Biochemist: The target is 50S ribosomal protein L7ae, an RNA-binding protein, from an unclassified Cenarchaeum. Its sequence is: MQKLLNKALKDAAKEKQLVLGIKQVASAASSSSLVILSNRTDTKLETIEKTAQEANVPVLKFNGTSVSLGKMCGLQFRVSALSLTNGNSSIVQSIIRENE

The binder is a 126-residue nanobody, numbered sequentially along the chain, which starts as: EVQLVESGGGLVQPGGSLRLSCAASGFTFSDYYMSWVRQAPGKGLEWIGRINQGGGTNYNPSLKSLVTISRDNSKNTLYLQMNSLRAEDTATYYCARIPMIINGNITILLYRFDYWGQGTTVTVSS

Which site are we looking at?

Structural biologist: It comprises the target's strand from V59 to F62, helical residues including L5, E49, K50, Q53, E54, I96 and N99, and neighbouring loops. All structures and binding changes here come from computer predictions of each variant, not from measurements. The starting design, our current lead, cannot be placed reliably on the target, so what its residues touch is unknown.

Biochemist: Take Y to Q at position 33, in the binder's CDR1. Is the mutant expected to bind less well than the current lead?

Structural biologist: No, comparable binding is expected, and the lead stays. The mutant's placement is also uncertain, but the aromatic ring seems dispensable in this background.

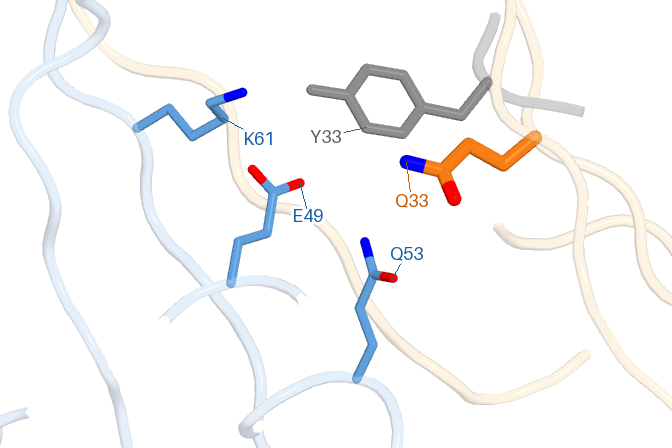
Y to Q at position 33, with the old side chain gray, the new one orange, and target residues E49, Q53 and K61 blue. Each close-up shows one of several predicted models, with close polar atoms joined by dashes; the description keeps to bonds found in a majority of the models.

Biochemist: True or false: I to H at position 101 with I to Y at position 106, both in CDR3, is predicted to bind less tightly than the current lead.

Structural biologist: False; predicted binding is roughly equal, and neither is kept. These rings appear tolerated together, though without a dependable structure or separate mutants, offsetting effects remain possible.

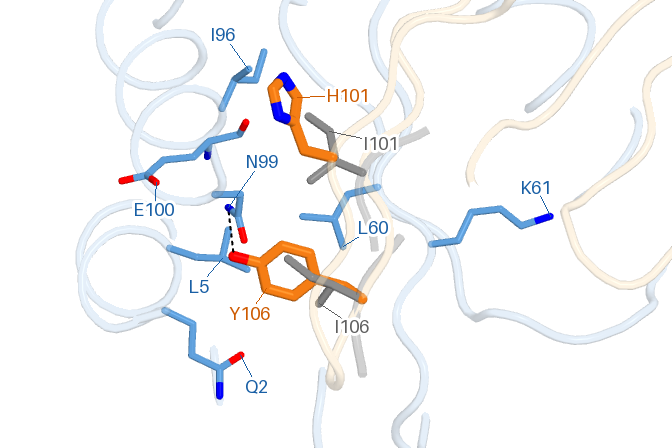
I to H at position 101 and I to Y at position 106, with target Q2, L5, L60, I96 and N99.

Biochemist: Say what I to W at position 108, also in CDR3, does to the interaction.

Structural biologist: It is predicted to loosen it. No contacts can be assigned, but the bulky indole may not fit where isoleucine does.

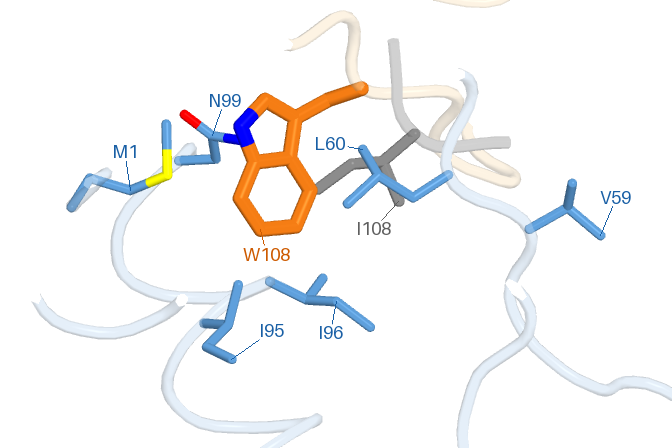
I to W at position 108, with target V59, L60, I95 and I96.

Biochemist: What happens if we go with Y to D at position 33 plus L to R at position 110, in CDR3?

Structural biologist: Predicted binding gets weaker. Both substitutions introduce charges, which are costly to bury, but I cannot tell which is responsible.

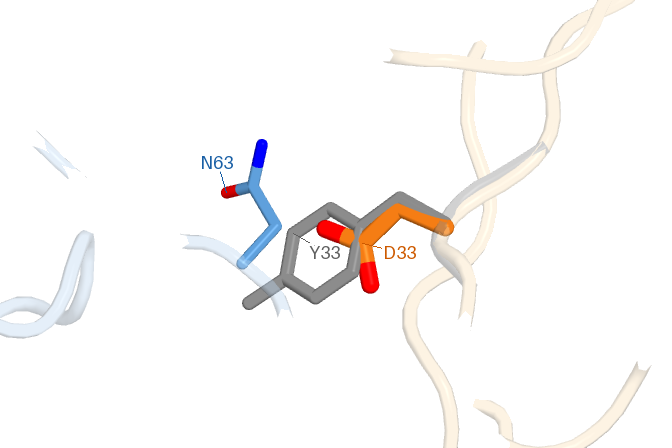
Y to D at position 33, with the old binder overlaid on the new pose and target N63 drawn.

Biochemist: Is N to H at position 103, in CDR3, expected to bind less well than the current lead?

Structural biologist: Yes, its predicted binding is weaker. Histidine can form hydrogen bonds too, but perhaps its ring cannot reproduce the geometry of the smaller amide.

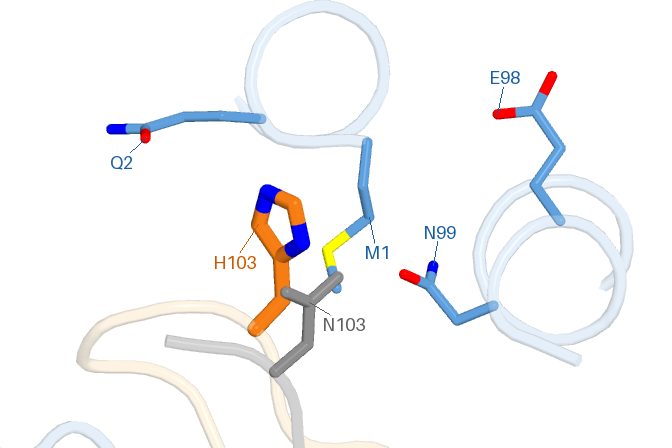
N to H at position 103, with target M1, Q2, E98 and N99.

Biochemist: True or false: T to S at position 107, in the same loop, weakens predicted binding.

Structural biologist: True, as modelled. Serine keeps the hydroxyl but loses a methyl group. Threonine's beta-branching favors an extended backbone, so the loss may concern loop shape, although the complex is too uncertain to confirm that.

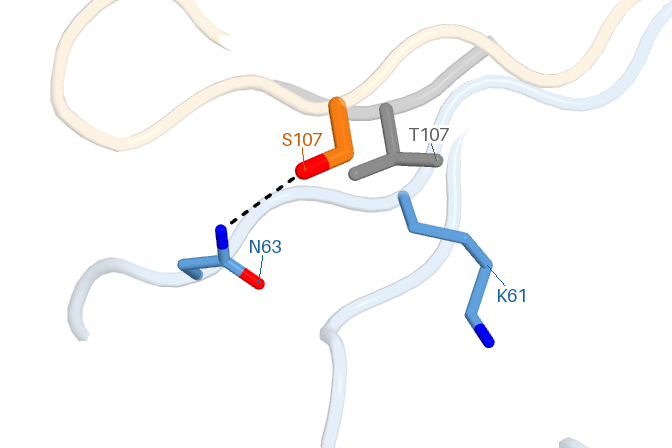
T to S at position 107, with target K61 and N63.

Biochemist: Tell me what I to Y at position 101 with I to F at position 108 does.

Structural biologist: It loosens the computed interaction. That echoes tryptophan at 108 and may again reflect aromatic bulk, but the tyrosine could also contribute.

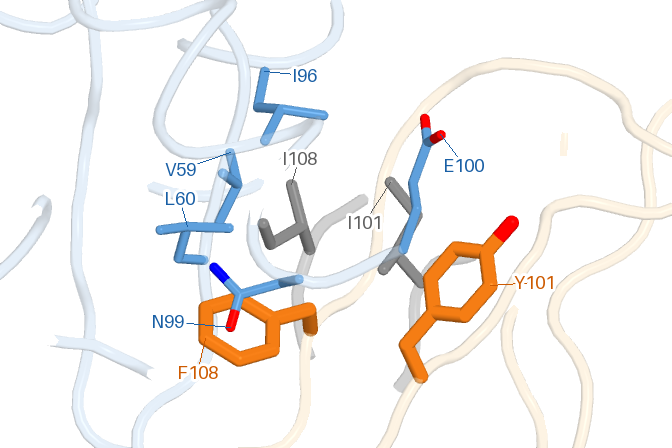
I to Y at position 101 and I to F at position 108, with target V59, L60, I96, N99 and E100.

Biochemist: What happens to binding with N to A at position 103?

Structural biologist: It is predicted to weaken. With both a larger and a smaller replacement faring worse, I infer that asparagine's amide itself is useful.

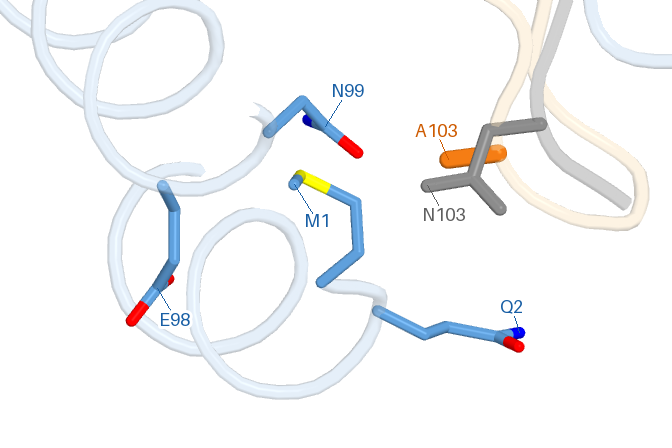
N to A at position 103, with target M1, Q2, E98 and N99.

Biochemist: Would the mutant with I to P at position 106 be expected to bind less well?

Structural biologist: Yes, that is the prediction. Proline restricts the backbone and removes its amide hydrogen. Tyrosine, tolerated here as part of a pair, does neither, so backbone distortion is a plausible cause.

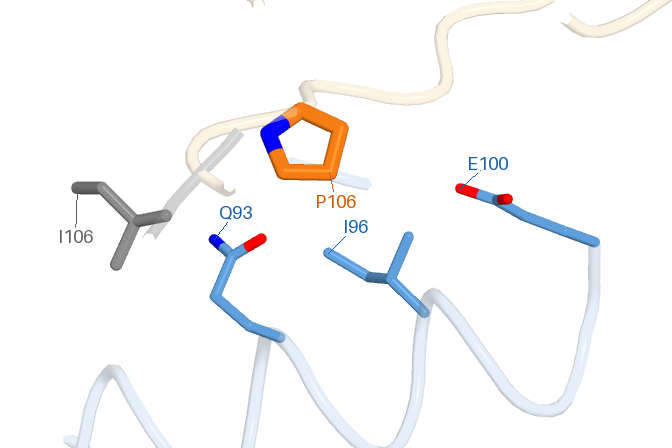
I to P at position 106, with the old binder overlaid on the new pose and target Q93, I96 and E100 drawn.

Biochemist: True or false: the mutant with I to T at position 101 is predicted to bind less tightly than the current lead.

Structural biologist: True, it is expected to bind less tightly. Threonine keeps the branching but is smaller and more polar. Since histidine is tolerated in a pair, lost size may matter more than added polarity.

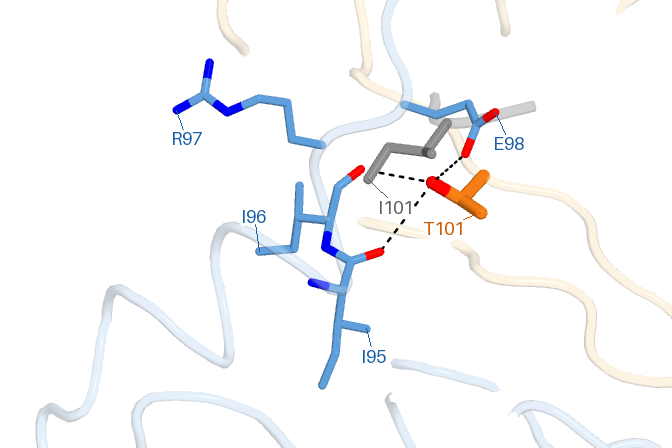
I to T at position 101, with the old binder overlaid on the new pose and target I95, I96, R97 and E98 drawn.

Biochemist: In CDR2, say what R to K at position 50 with Y to F at position 59 does.

Structural biologist: Nothing notable; the modelled interaction holds, and the lead is unchanged. Both are conservative, retaining a positive charge and an aromatic ring respectively, which may be why.

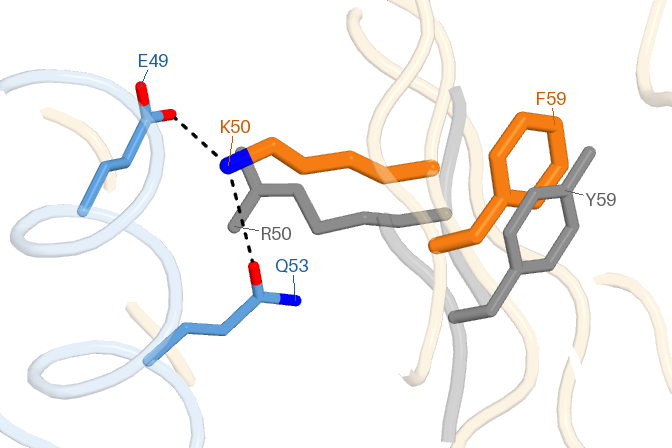
R to K at position 50 and Y to F at position 59, with target E49 and Q53.

Biochemist: What if we go with Y to L at position 33 and, in CDR2, N to G at position 58?

Structural biologist: Predicted binding is roughly unchanged, so neither carries forward. Position 33 again seems permissive, and the asparagine at 58 may contribute little, though there is no trustworthy structure to check.

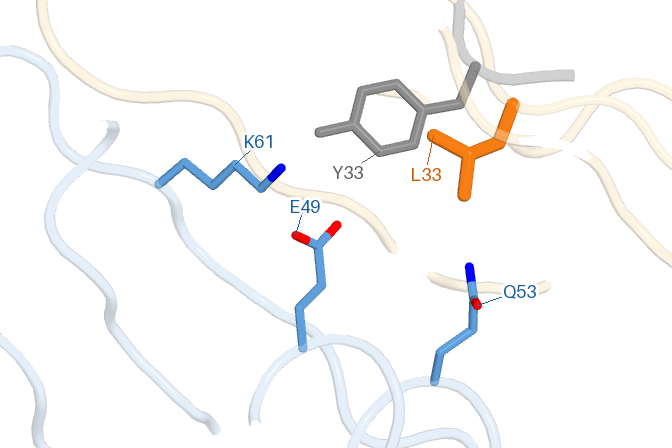
Y to L at position 33, with target E49, Q53 and K61.

Biochemist: Is Y to D at position 111, in CDR3, expected to bind less well?

Structural biologist: Yes, its computed binding is weaker. A broad ring gives way to a short, charged side chain, so either lost nonpolar surface or the new charge could be responsible.

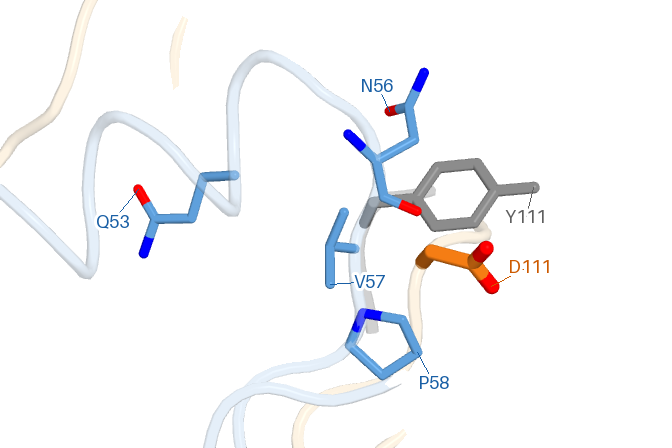
Y to D at position 111, with target Q53, N56, V57 and P58.

Biochemist: True or false: Y to F at position 33 with N to S at position 103 weakens modelled binding.

Structural biologist: True, by prediction. I suspect position 103, given the other replacements there, but this pair does not isolate it.

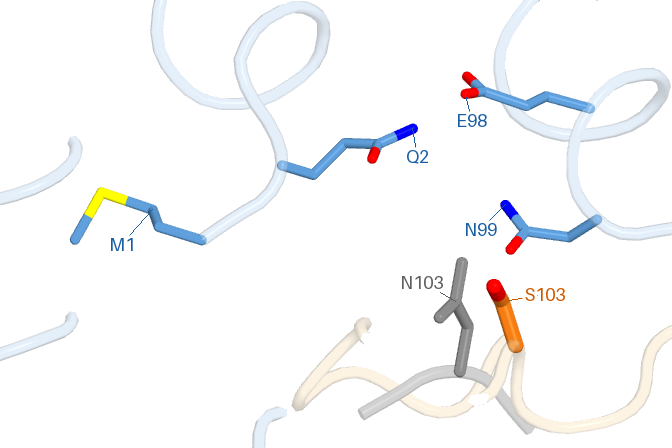
N to S at position 103, with target M1, Q2, E98 and N99.

Biochemist: Say what L to M at position 109, in CDR3, does to the interaction.

Structural biologist: Little; it is computed to hold, and leucine stays. Methionine is similarly sized and hydrophobic, so it probably serves much the same role.

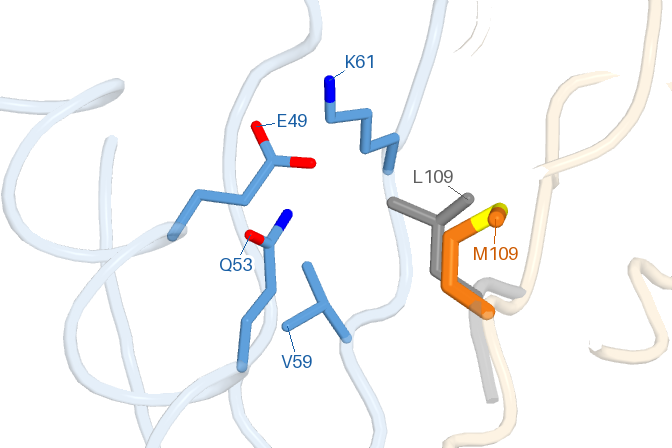
L to M at position 109, with target E49, Q53, V59 and K61.

Biochemist: What happens with Y to Q at position 59 plus I to T at position 108?

Structural biologist: Modelled binding gets weaker. Both trade nonpolar surface for smaller polar groups. Position 108 may prefer isoleucine, but no reliable contacts explain the result.

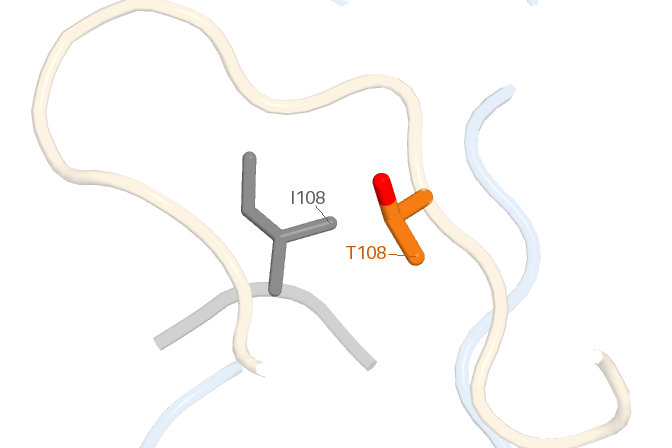
I to T at position 108, with the old binder overlaid on the new pose and no target residue near enough to draw.

Biochemist: Take N to Y at position 58 with Y to F at position 111, where neither old residue has known contacts. Would this mutant be expected to bind less well than the current lead?

Structural biologist: No; it is predicted to bind far better. This mutant becomes the current lead, and both substitutions carry forward. The nanobody now has a defined position: its Y58 lies against the target's helical K50, Q53 and E54 and hydrogen-bonds to E54, while its F111 rests against target A52, Q53 and V59.

Tyrosine plausibly suits that helix because its ring can cover the carbon stems of long polar side chains while still offering a hydroxyl. Phenylalanine may settle between helix and strand more easily with no hydroxyl to bury, which would also fit aspartate's poor showing at 111. Since they arrive together, neither gets the credit alone.

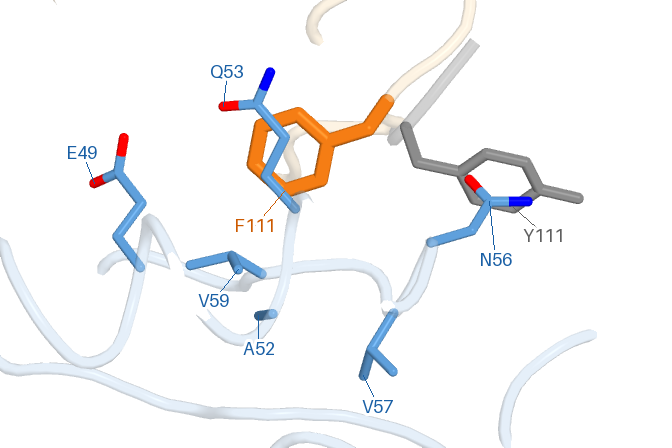
Y to F at position 111, with target E49, A52, Q53, N56, V57 and V59.

Biochemist: Consider L to V at position 109. What does the leucine touch in the current lead?

Structural biologist: It sits against target V59 and K61, and its backbone hydrogen-bonds to that of V59.

Biochemist: True or false: the valine mutant is expected to bind less tightly.

Structural biologist: False; it is predicted to bind more tightly and becomes the current lead. V109 keeps the backbone bond to target V59 but loses leucine's packing, so contacts alone do not explain the gain. Perhaps beta-branched valine steadies an extended strand. Methionine, neutral in the earlier background, lacks that branching.

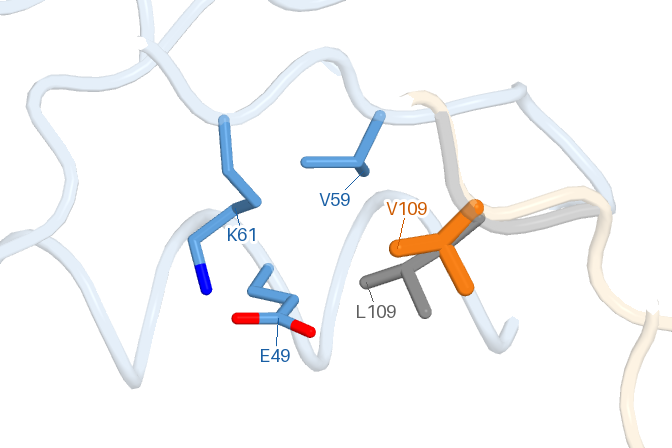
L to V at position 109, with target E49, V59 and K61.

Biochemist: Which design ranks highest overall?

Structural biologist: The one combining N to Y at position 58, L to V at position 109 and Y to F at position 111. Its predicted binding is far better than the starting design's, and its interface is modelled with confidence. Its sequence is: EVQLVESGGGLVQPGGSLRLSCAASGFTFSDYYMSWVRQAPGKGLEWIGRINQGGGTYYNPSLKSLVTISRDNSKNTLYLQMNSLRAEDTATYYCARIPMIINGNITIVLFRFDYWGQGTTVTVSS

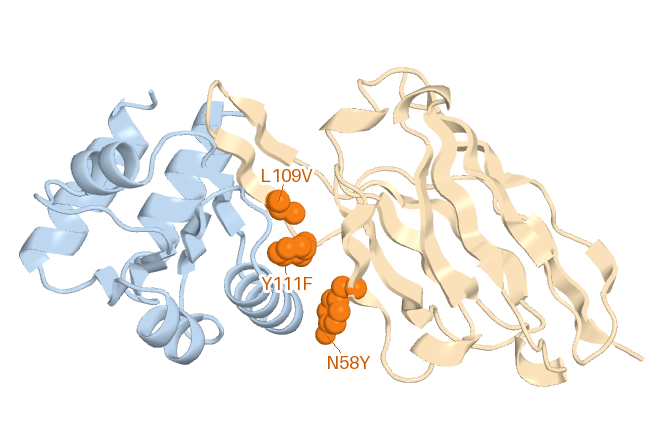
The whole final complex, with the target pale blue, the binder pale orange, and side chains that differ from the start as orange spheres.

Biochemist: So what does this target want from a binder?

Structural biologist: The predictions favor a CDR3 that pairs with the target's strand, backbone to backbone: binder N105 with target N63, T107 with K61, and V109 with V59. Beta-branched residues seem to suit this stretch, with threonine preferred over serine at 107 and valine over leucine at 109.

Around that pairing they favor hydrophobic side chains. Binder I106 meets target Q2, L5 and L60; I108 meets L60; L110 meets I96; and F111 meets Q53 and V59. Binder I101 covers target I96, N99 and E100.

Polar groups complete the interface. Binder N103 hydrogen-bonds to target N99, which may explain why its replacements fare poorly. On the other helix, binder Y58 bonds to target E54 and binder R50 to target Q53. Binder Y33 bonds to target E49 and K61, although it appears replaceable in the starting background.

The predictions disfavor threonine at 101, histidine or alanine at 103, proline at 106, tryptophan at 108 and aspartate at 111, though those warnings come from complexes with uncertain geometry. Most of all, they favor tyrosine at 58 together with phenylalanine at 111, supporting an extended, largely hydrophobic CDR3.